# Side-chain substitutions in a minibinder against KdsC

The site considered here on KdsC, the 3-deoxy-D-manno-octulosonate 8-phosphate phosphatase of Pseudomonadota, poses a problem of mixed chemistry. Methionine, leucine and tryptophan side chains lie among glutamates, basic residues and a stretch of loop. A binder must cover nonpolar surface without stripping water from charged or polar groups that it cannot then satisfy.

Target sequence: MQDILERASRTRLVIFDVDGVLTDGSLYLGDDGQEYKAFHSRDGHGIAMLRRTEVQIAVITGRRSQVVEHRMADLGVQHVYQGRRDKLPAFQELLQRLDMAAEHTAYVGDDVVDLPVMVRVGLAVAVQDAHPLVKRHAHWITASPGGRGAAREVCELLMEGHGILERTLADYTR

Starting minibinder, 74 residues: SKKDYDELSRKFKKNGIRSFRAKLALNYVKGQYELYGLSLKELRKLNKEALELLGSTSEELLEVFNKYMEKELQ

A model of the two together, with the target as the first chain:
């Protein structure tokens, strides 16, 4: 348990999978071929609070969707990688761009496609409803499932690891 | 139940443990129980270790913590 907070304190970049992490993994398809995704407002607010810190925020997703582009822009997410079925090259590209060691990164995943990145990061997080193998390779498992508060929990863990969670929340009770 | 959680939360606070850290301990113990299928003895040992990492050696808190977790997970 103390190891999780130490890993969080060293984290300078958090990377989220989208489907099954920022969403519950459901696809909503219209008759005209439009695709919709449901993002949770509490997860969005967690990202908004964390974005105000020095922790950088990225997403890496195998799918390509304008809805993801719109959502990430609304939240001010700095780095958006779509259409990346093999997530490891995108992860390595991001680290090179930021001149960042993998041990200063966190990755939040739900399925086996996330494992190549998760086994290399300093803080690997599985959502509550992740595949069992993903949970076994995670340093921490959220209490909330994907798309239902899991990303919020990660944002709060990172703020706690950096020693700023309590004062950040106190701003809303003044 | 909410009543049991509120009692546990008050005991954490009485022992100087911040709410977020208390929730982290609960989630960690629950995760380990679900992932590895802990026995009652193993659960109680894990509860004690979690409290020690939060800086508490209170036997009163440990008793309340044990009762809460045993009820919630078994």
């Amino acid at each position: 348990m103390q190891d999780i907070l130490e890993r969080a304190s060293r984290t300078r970049l958090v990377i989220f999978d989208v489907d099954g992490v920022l969403t519950d993994g459901s696809l909503y398809l219209g008759d005209d071929g439009q695709e919709y995704k449901a993002f949770h407002s509490r997860d969005g607010h967690g990202i908004a609070m964390l974005r105000r810190t020095e922790v950088q925020i990225a997403v890496i997703t195998g799918r390509r969707s304008q809805v993801v582009e719109h959502r990430m822009a609304d939240l001010g997410v700095q780095h958006v990688y779509q259409g990346r079925r093999d997530k490891l090259p995108a992860f390595q590209e991001l680290l090179q761009r930021l001149d960042m060691a993998a041990e200063h990164t966190a990755y939040v995943g739900d399925d086996v496609v996330d494992l190549p990145v998760m086994v290399r990061v300093g803080l690997a997080v599985a959502v509550q409803d992740a595949h069992p193998l993903v949970k076994r390779h995670a340093h921490w498992i959220t209490a909330s499932p994907g798309g239902r508060g899991a990303a919020r929990e990660v944002c709060e863990l990172l703020m706690e690891g950096h020693g700023i969670l309590e004062r950040t929340l106190a701003d809303y009770t003044r | 139940s909410k009543k049991d959680y509120d009692e546990l939360s008050r005991k954490f606070k009485k022992n100087g443990i911040r709410s977020f850290r208390a929730k982290l301990a609960l989630n960690y113990v629950k995760g380990q129980y679900e992932l590895y299928g802990l026995s009652l003895k193993e659960l109680r040992k894990l509860n004690k270790e979690a409290l020690e990492l939060l800086g508490s050696t209170s036997e009163e808190l440990l008793e309340v913590f044990n009762k809460y977790m045993e009820k919630e997970l078994q």

Each mutant is built from, and compared with, the working design, meaning the best variant so far. All substitutions are in the binder. Every structure, like every gain, loss or lack of change, is estimated by computation rather than measured.

## F20R

F20, in binder helix 2, packs against target E156, L157, E160 and L165. Arginine here is predicted to be severely damaging. The mutant has no reliable modelled pose, but the likely reason is that a charged group suits the leucines poorly, despite the nearby glutamates.

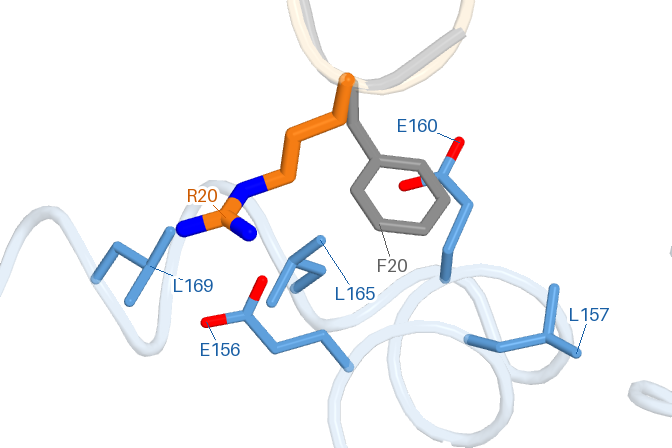
F20R laid onto the working design's pose, with the old side chain gray, the new one orange and target E156, L157, E160 and L165 blue. In every panel, a dashed line is a polar contact in that particular model; the discussion ignores those that don't recur across predictions.

## R18Y and A25F

Binder loop residue R18 forms salt bridges with target E160 and E166, while A25 in helix 2 touches target M1. Computed binding goes down sharply, and the complex becomes uncertain. Lost charge pairing, crowding by phenylalanine or both could be responsible.

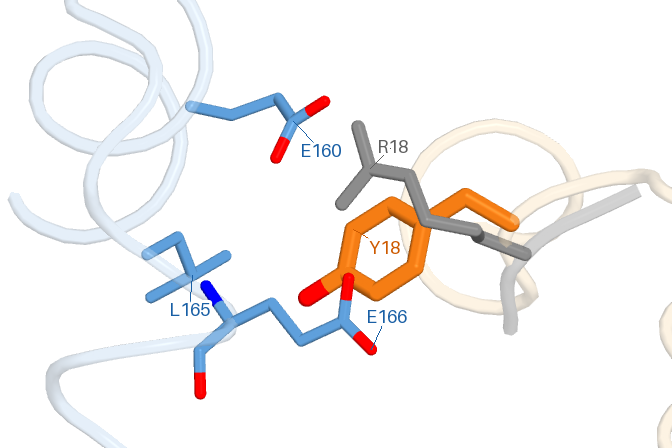
R18Y beside target E160, L165 and E166.

## R18K

Lysine replaces the arginine that pairs with target E160 and E166. The substitution is predicted to be tolerated, with little change, and is not carried forward. K18 pairs only with E166, suggesting that a positive residue here need not also reach E160.

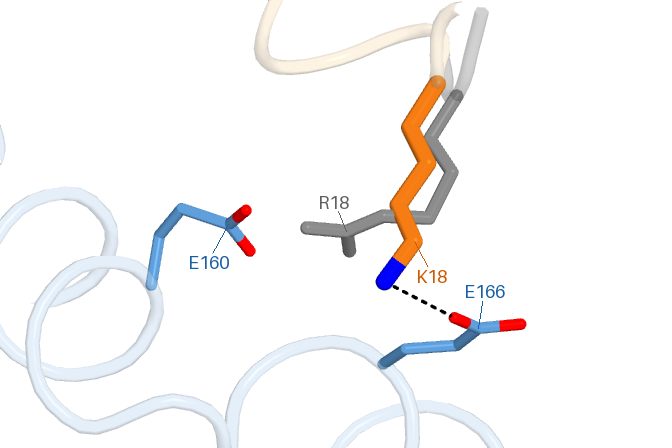
R18K with target E160 and E166.

## N27I and Y28L

In helix 2, N27 rests against target A143 and Y28 against target M1. Together the substitutions are predicted to be strongly damaging. No dependable pose emerges, so the loss of polar groups and the change of shape remain untested explanations.

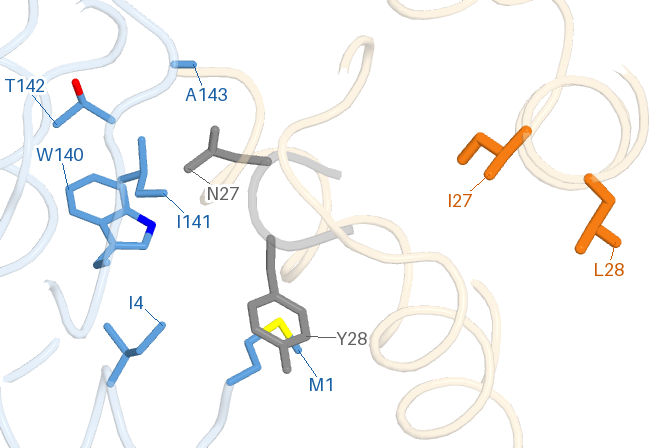
N27I and Y28L overlaid on the working design's pose, near target M1, I4 and W140 to A143.

## R21L and A50I

R21 in helix 2 forms a salt bridge with target E160, and A50 in helix 3 grazes target M1. Computed binding falls steeply, leaving the binder's placement unclear. Leucine cannot pair with glutamate, although the bulkier isoleucine may also contribute.

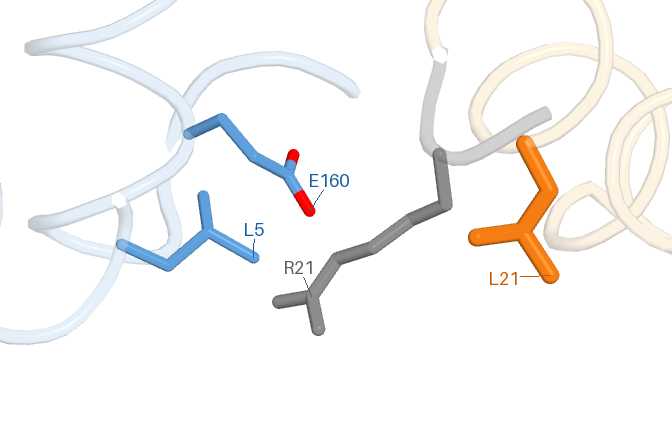
R21L placed on the working design's pose, with target L5 and E160.

## F20Y and Y28H

F20 lies among the target's leucines and glutamates, while Y28 covers target M1. This mutant is predicted to be damaging. Y20 still packs against E156, E160 and L165 but now hydrogen-bonds to the backbone of target L157, and H28 stays on M1. The new bond may not repay the cost of burying a hydroxyl, or histidine may cover methionine less well.

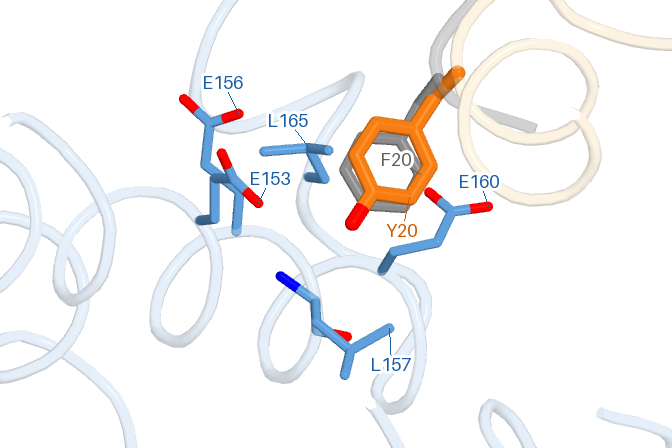
F20Y among target E153, E156, L157, E160 and L165.

## F20H and R21V

Both original residues meet target E160, F20 through packing and R21 through charge. Computed binding goes down markedly, and no trustworthy pose remains. A more polar ring and a missing positive charge are both plausible causes.

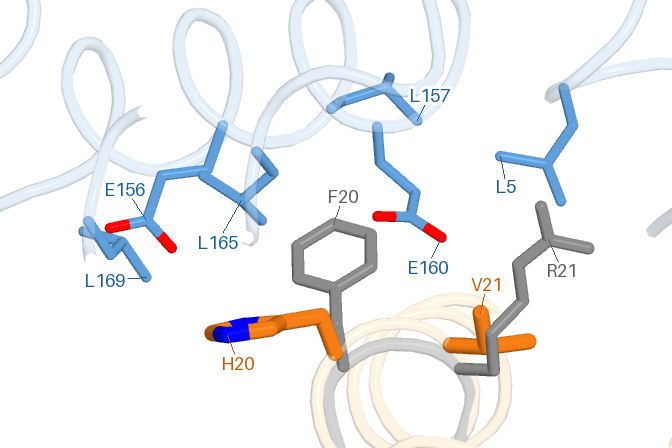
F20H and R21V near target L5, E156, L157, E160 and L165.

## F20N

A small amide replaces the ring that contacts target L157 and L165. The change is predicted to be highly damaging. The binder cannot be placed with confidence, but together with F20R this suggests that the position needs nonpolar bulk.

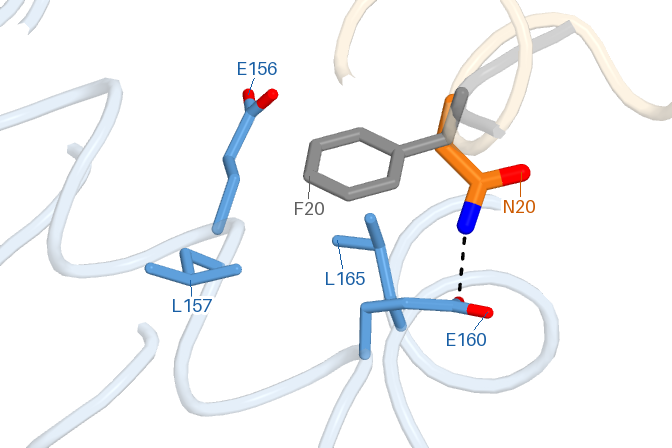
F20N facing target E156, L157, E160 and L165.

## F20V and A50M

F20 occupies the patch around target L157, whereas A50 only brushes target M1. Computed binding goes down, with no well-defined complex. Valine may be too short to stand in for the ring, though its effect cannot be separated from that of methionine.

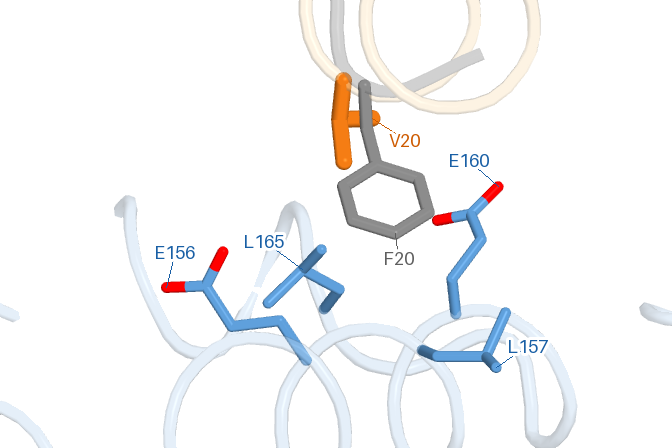
F20V with target E156, L157, E160 and L165.

## R21K and Y28L

R21 pairs with target E160, and Y28 lies against target M1. The combination is predicted to be very damaging, and its pose is unresolved. Y28L has now appeared in two poor mutants, which casts suspicion on it, but lysine's shorter reach could also matter.

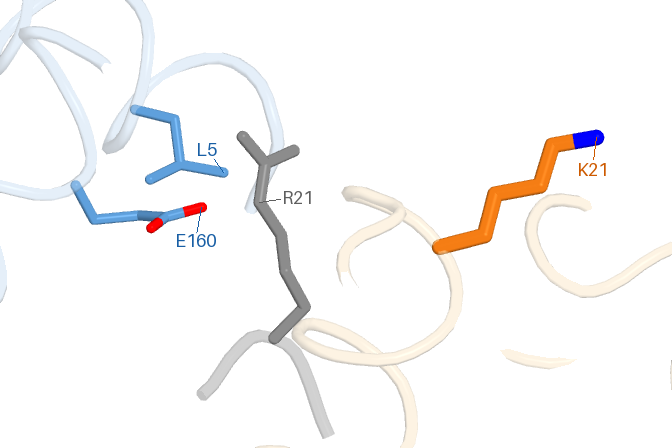
R21K superimposed on the working design's pose, beside target L5 and E160.

## L35N and A50V

L35 in helix 2 packs against target K135 and R136, while A50 skims target M1. Computed binding drops, and the docking becomes uncertain. Asparagine may match the aliphatic stems of those basic residues poorly, or branched valine may disturb helix 3.

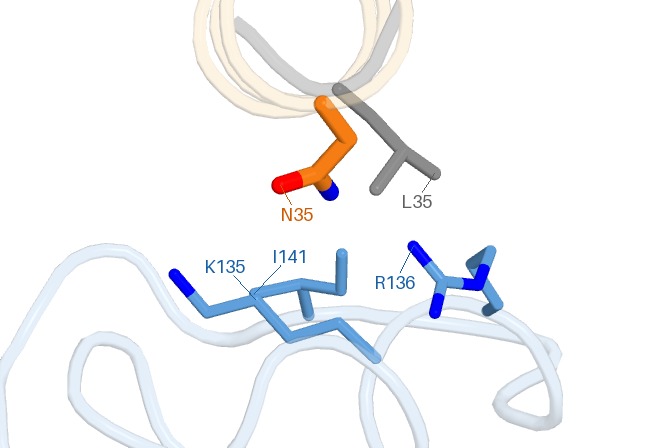
L35N near target K135, R136 and I141.

## R18K and L35W

R18 bridges to target E160 and E166, and L35 leans on target K135 and R136. The pair is predicted to be severely damaging, with no credible pose. Because R18K alone is tolerated, the bulk of tryptophan is the likelier cause.

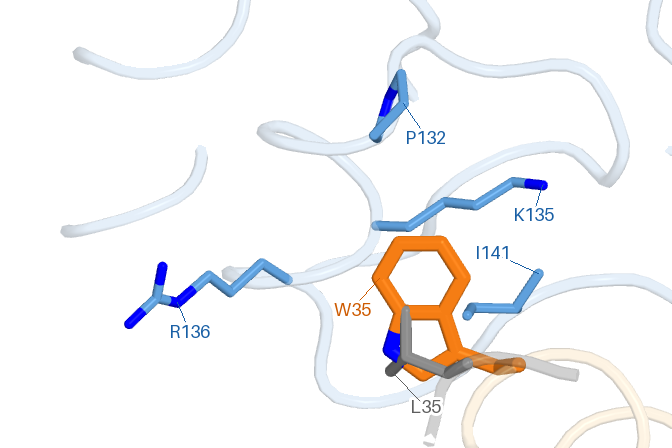
L35W beside target P132, K135, R136 and I141.

## R18G and R21S

Both arginines pair with target E160, and R18 also reaches target E166. Computed binding goes far down. The geometry is undetermined, but leaving these glutamates without partners is a reasonable explanation, and glycine may also loosen the binder's loop.

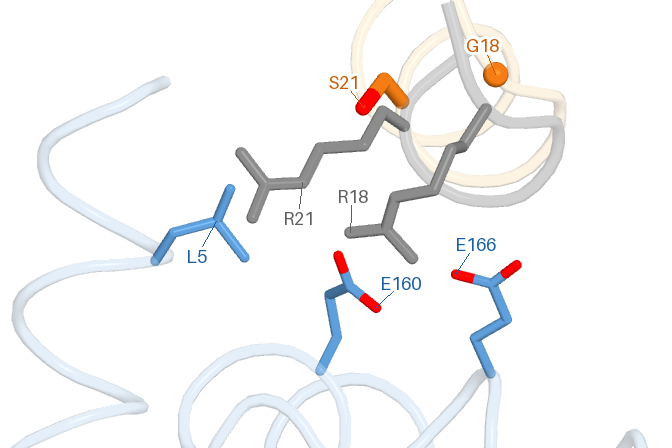
R18G and R21S with target L5, E160 and E166.

## F20Y and Y36T

F20 sits against target L157 and its neighbours, while Y36 in helix 2 makes only glancing contact with target R136. This mutant is predicted to be damaging and lacks a settled pose. The result fits a penalty for the added hydroxyl, although neither mutant containing F20Y isolates it.

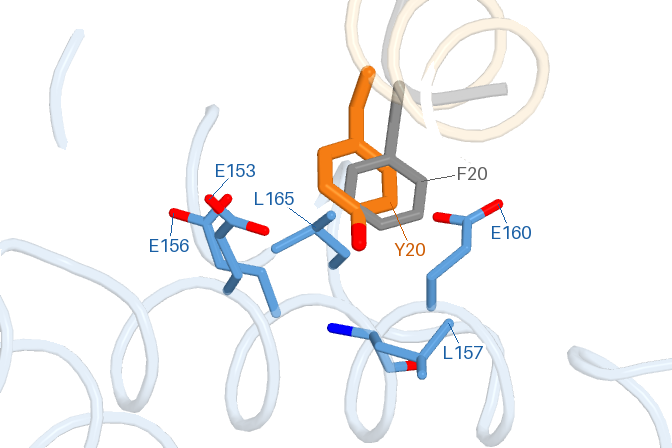
F20Y against target E153, E156, L157, E160 and L165.

## L53Y

L53 in helix 3 packs against target M1. Tyrosine is predicted to be advantageous, and this mutant becomes the working design. Y53 retains M1 and also reaches target Q2, so broader coverage of the target's first helix may explain the gain.

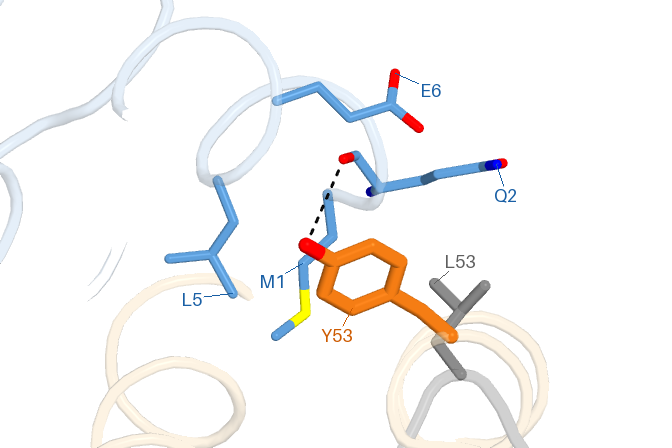
L53Y beside target M1, Q2, L5 and E6.

## G31N and A50T

G31 in helix 2 has no persistent target contact, and A50 scarcely reaches target M1. Computed binding goes up, and both substitutions join L53Y in the working design. N31 packs against target I141 and hydrogen-bonds to its backbone, while T50 remains marginal. Pairing an amide with loop backbone is a plausible source of the gain, but neither substitution is tested alone.

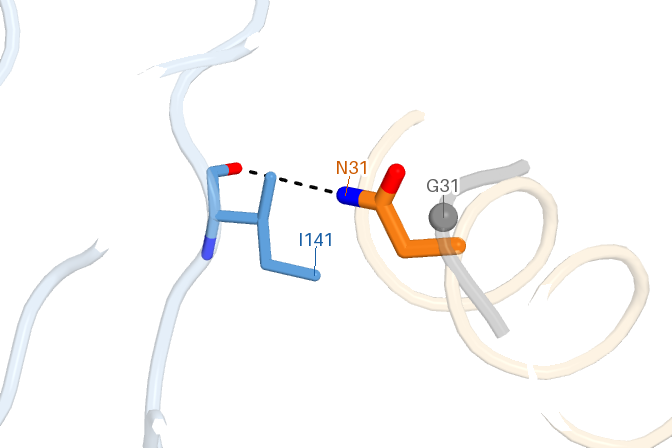
G31N next to target I141.

## L35D and Y53R

L35 now packs against target K135 and I141, with a backbone hydrogen bond to target R136, and Y53 covers target M1, Q2 and L5. The substitutions are predicted to be strongly damaging and are not kept. D35 holds no lasting contact, and R53 only grazes Q2. Binder L24 also loses target L157, and binder Y28 loses target I4, suggesting that charge at one or both positions unsettles the wider interface.

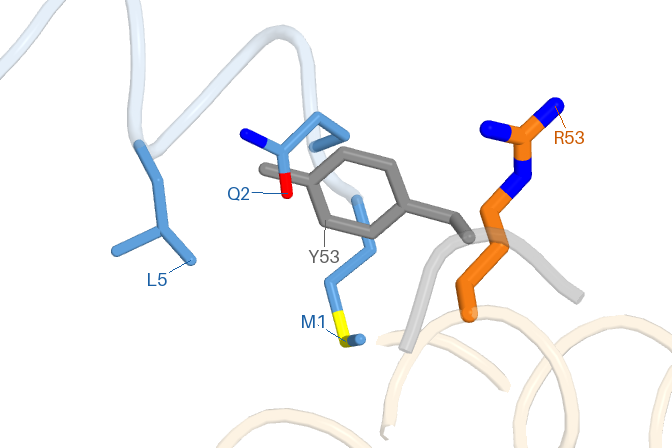
Y53R near target M1, Q2 and L5.

## Y36N and Y53A

Y36 lightly touches target R136, while Y53 lies across target M1, Q2 and L5. Computed binding goes up, and both substitutions are carried forward. N36 remains peripheral, A53 keeps M1 and Q2 but not L5, and binder L35 loses target K135. These contacts do not explain the gain.

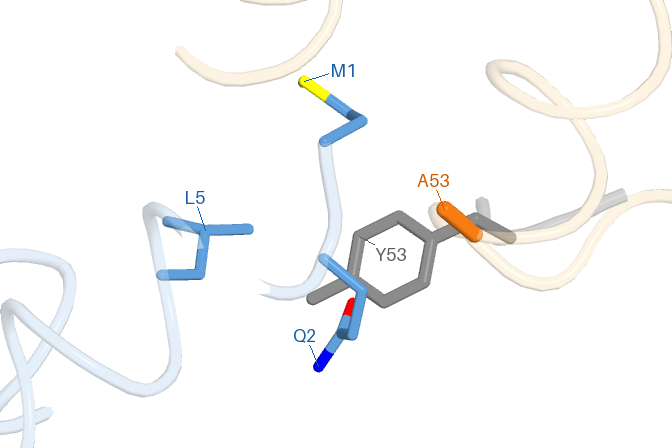
Y53A with target M1, Q2 and L5.

## G31N, Y36N, A50T and L53A together

The best design overall carries these four substitutions. Its computed binding is far above that of the start, and its interface is predicted with confidence.

Final sequence: SKKDYDELSRKFKKNGIRSFRAKLALNYVKNQYELNGLSLKELRKLNKETLEALGSTSEELLEVFNKYMEKELQ

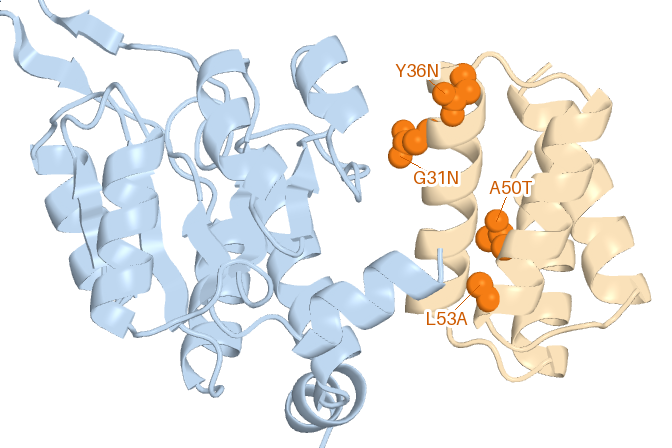
The final complex, with the target pale blue, the binder pale orange and side chains that differ from the start as orange spheres.

The predictions favor an interface carried mainly by binder helix 2. Phenylalanine is preferred at position 20, against target L157 and L165, and every mutant that replaces it fares worse. Beside it, R18 and R21 supply positive charge to the target's glutamates, with lysine tolerated at 18. L24, never varied, packs against target M1, L5, W140 and L157, and Y28 covers target M1 and I4.

Along the target's loop, the favored design offers the amides of N27 and N31 to the backbone of I141, with the medium-sized, nonpolar L35 alongside. In helix 3, T50, A53 and L54 gather around target M1, and position 53 appears to accept uncharged residues of very different sizes.

The predictions argue most directly against charged or small polar residues at binder position 20. On the weaker evidence of paired substitutions, they also disfavor removing the positive charges at 18 and 21, replacing the tyrosine at 28, placing polar, acidic or very bulky residues at 35, and introducing arginine at 53.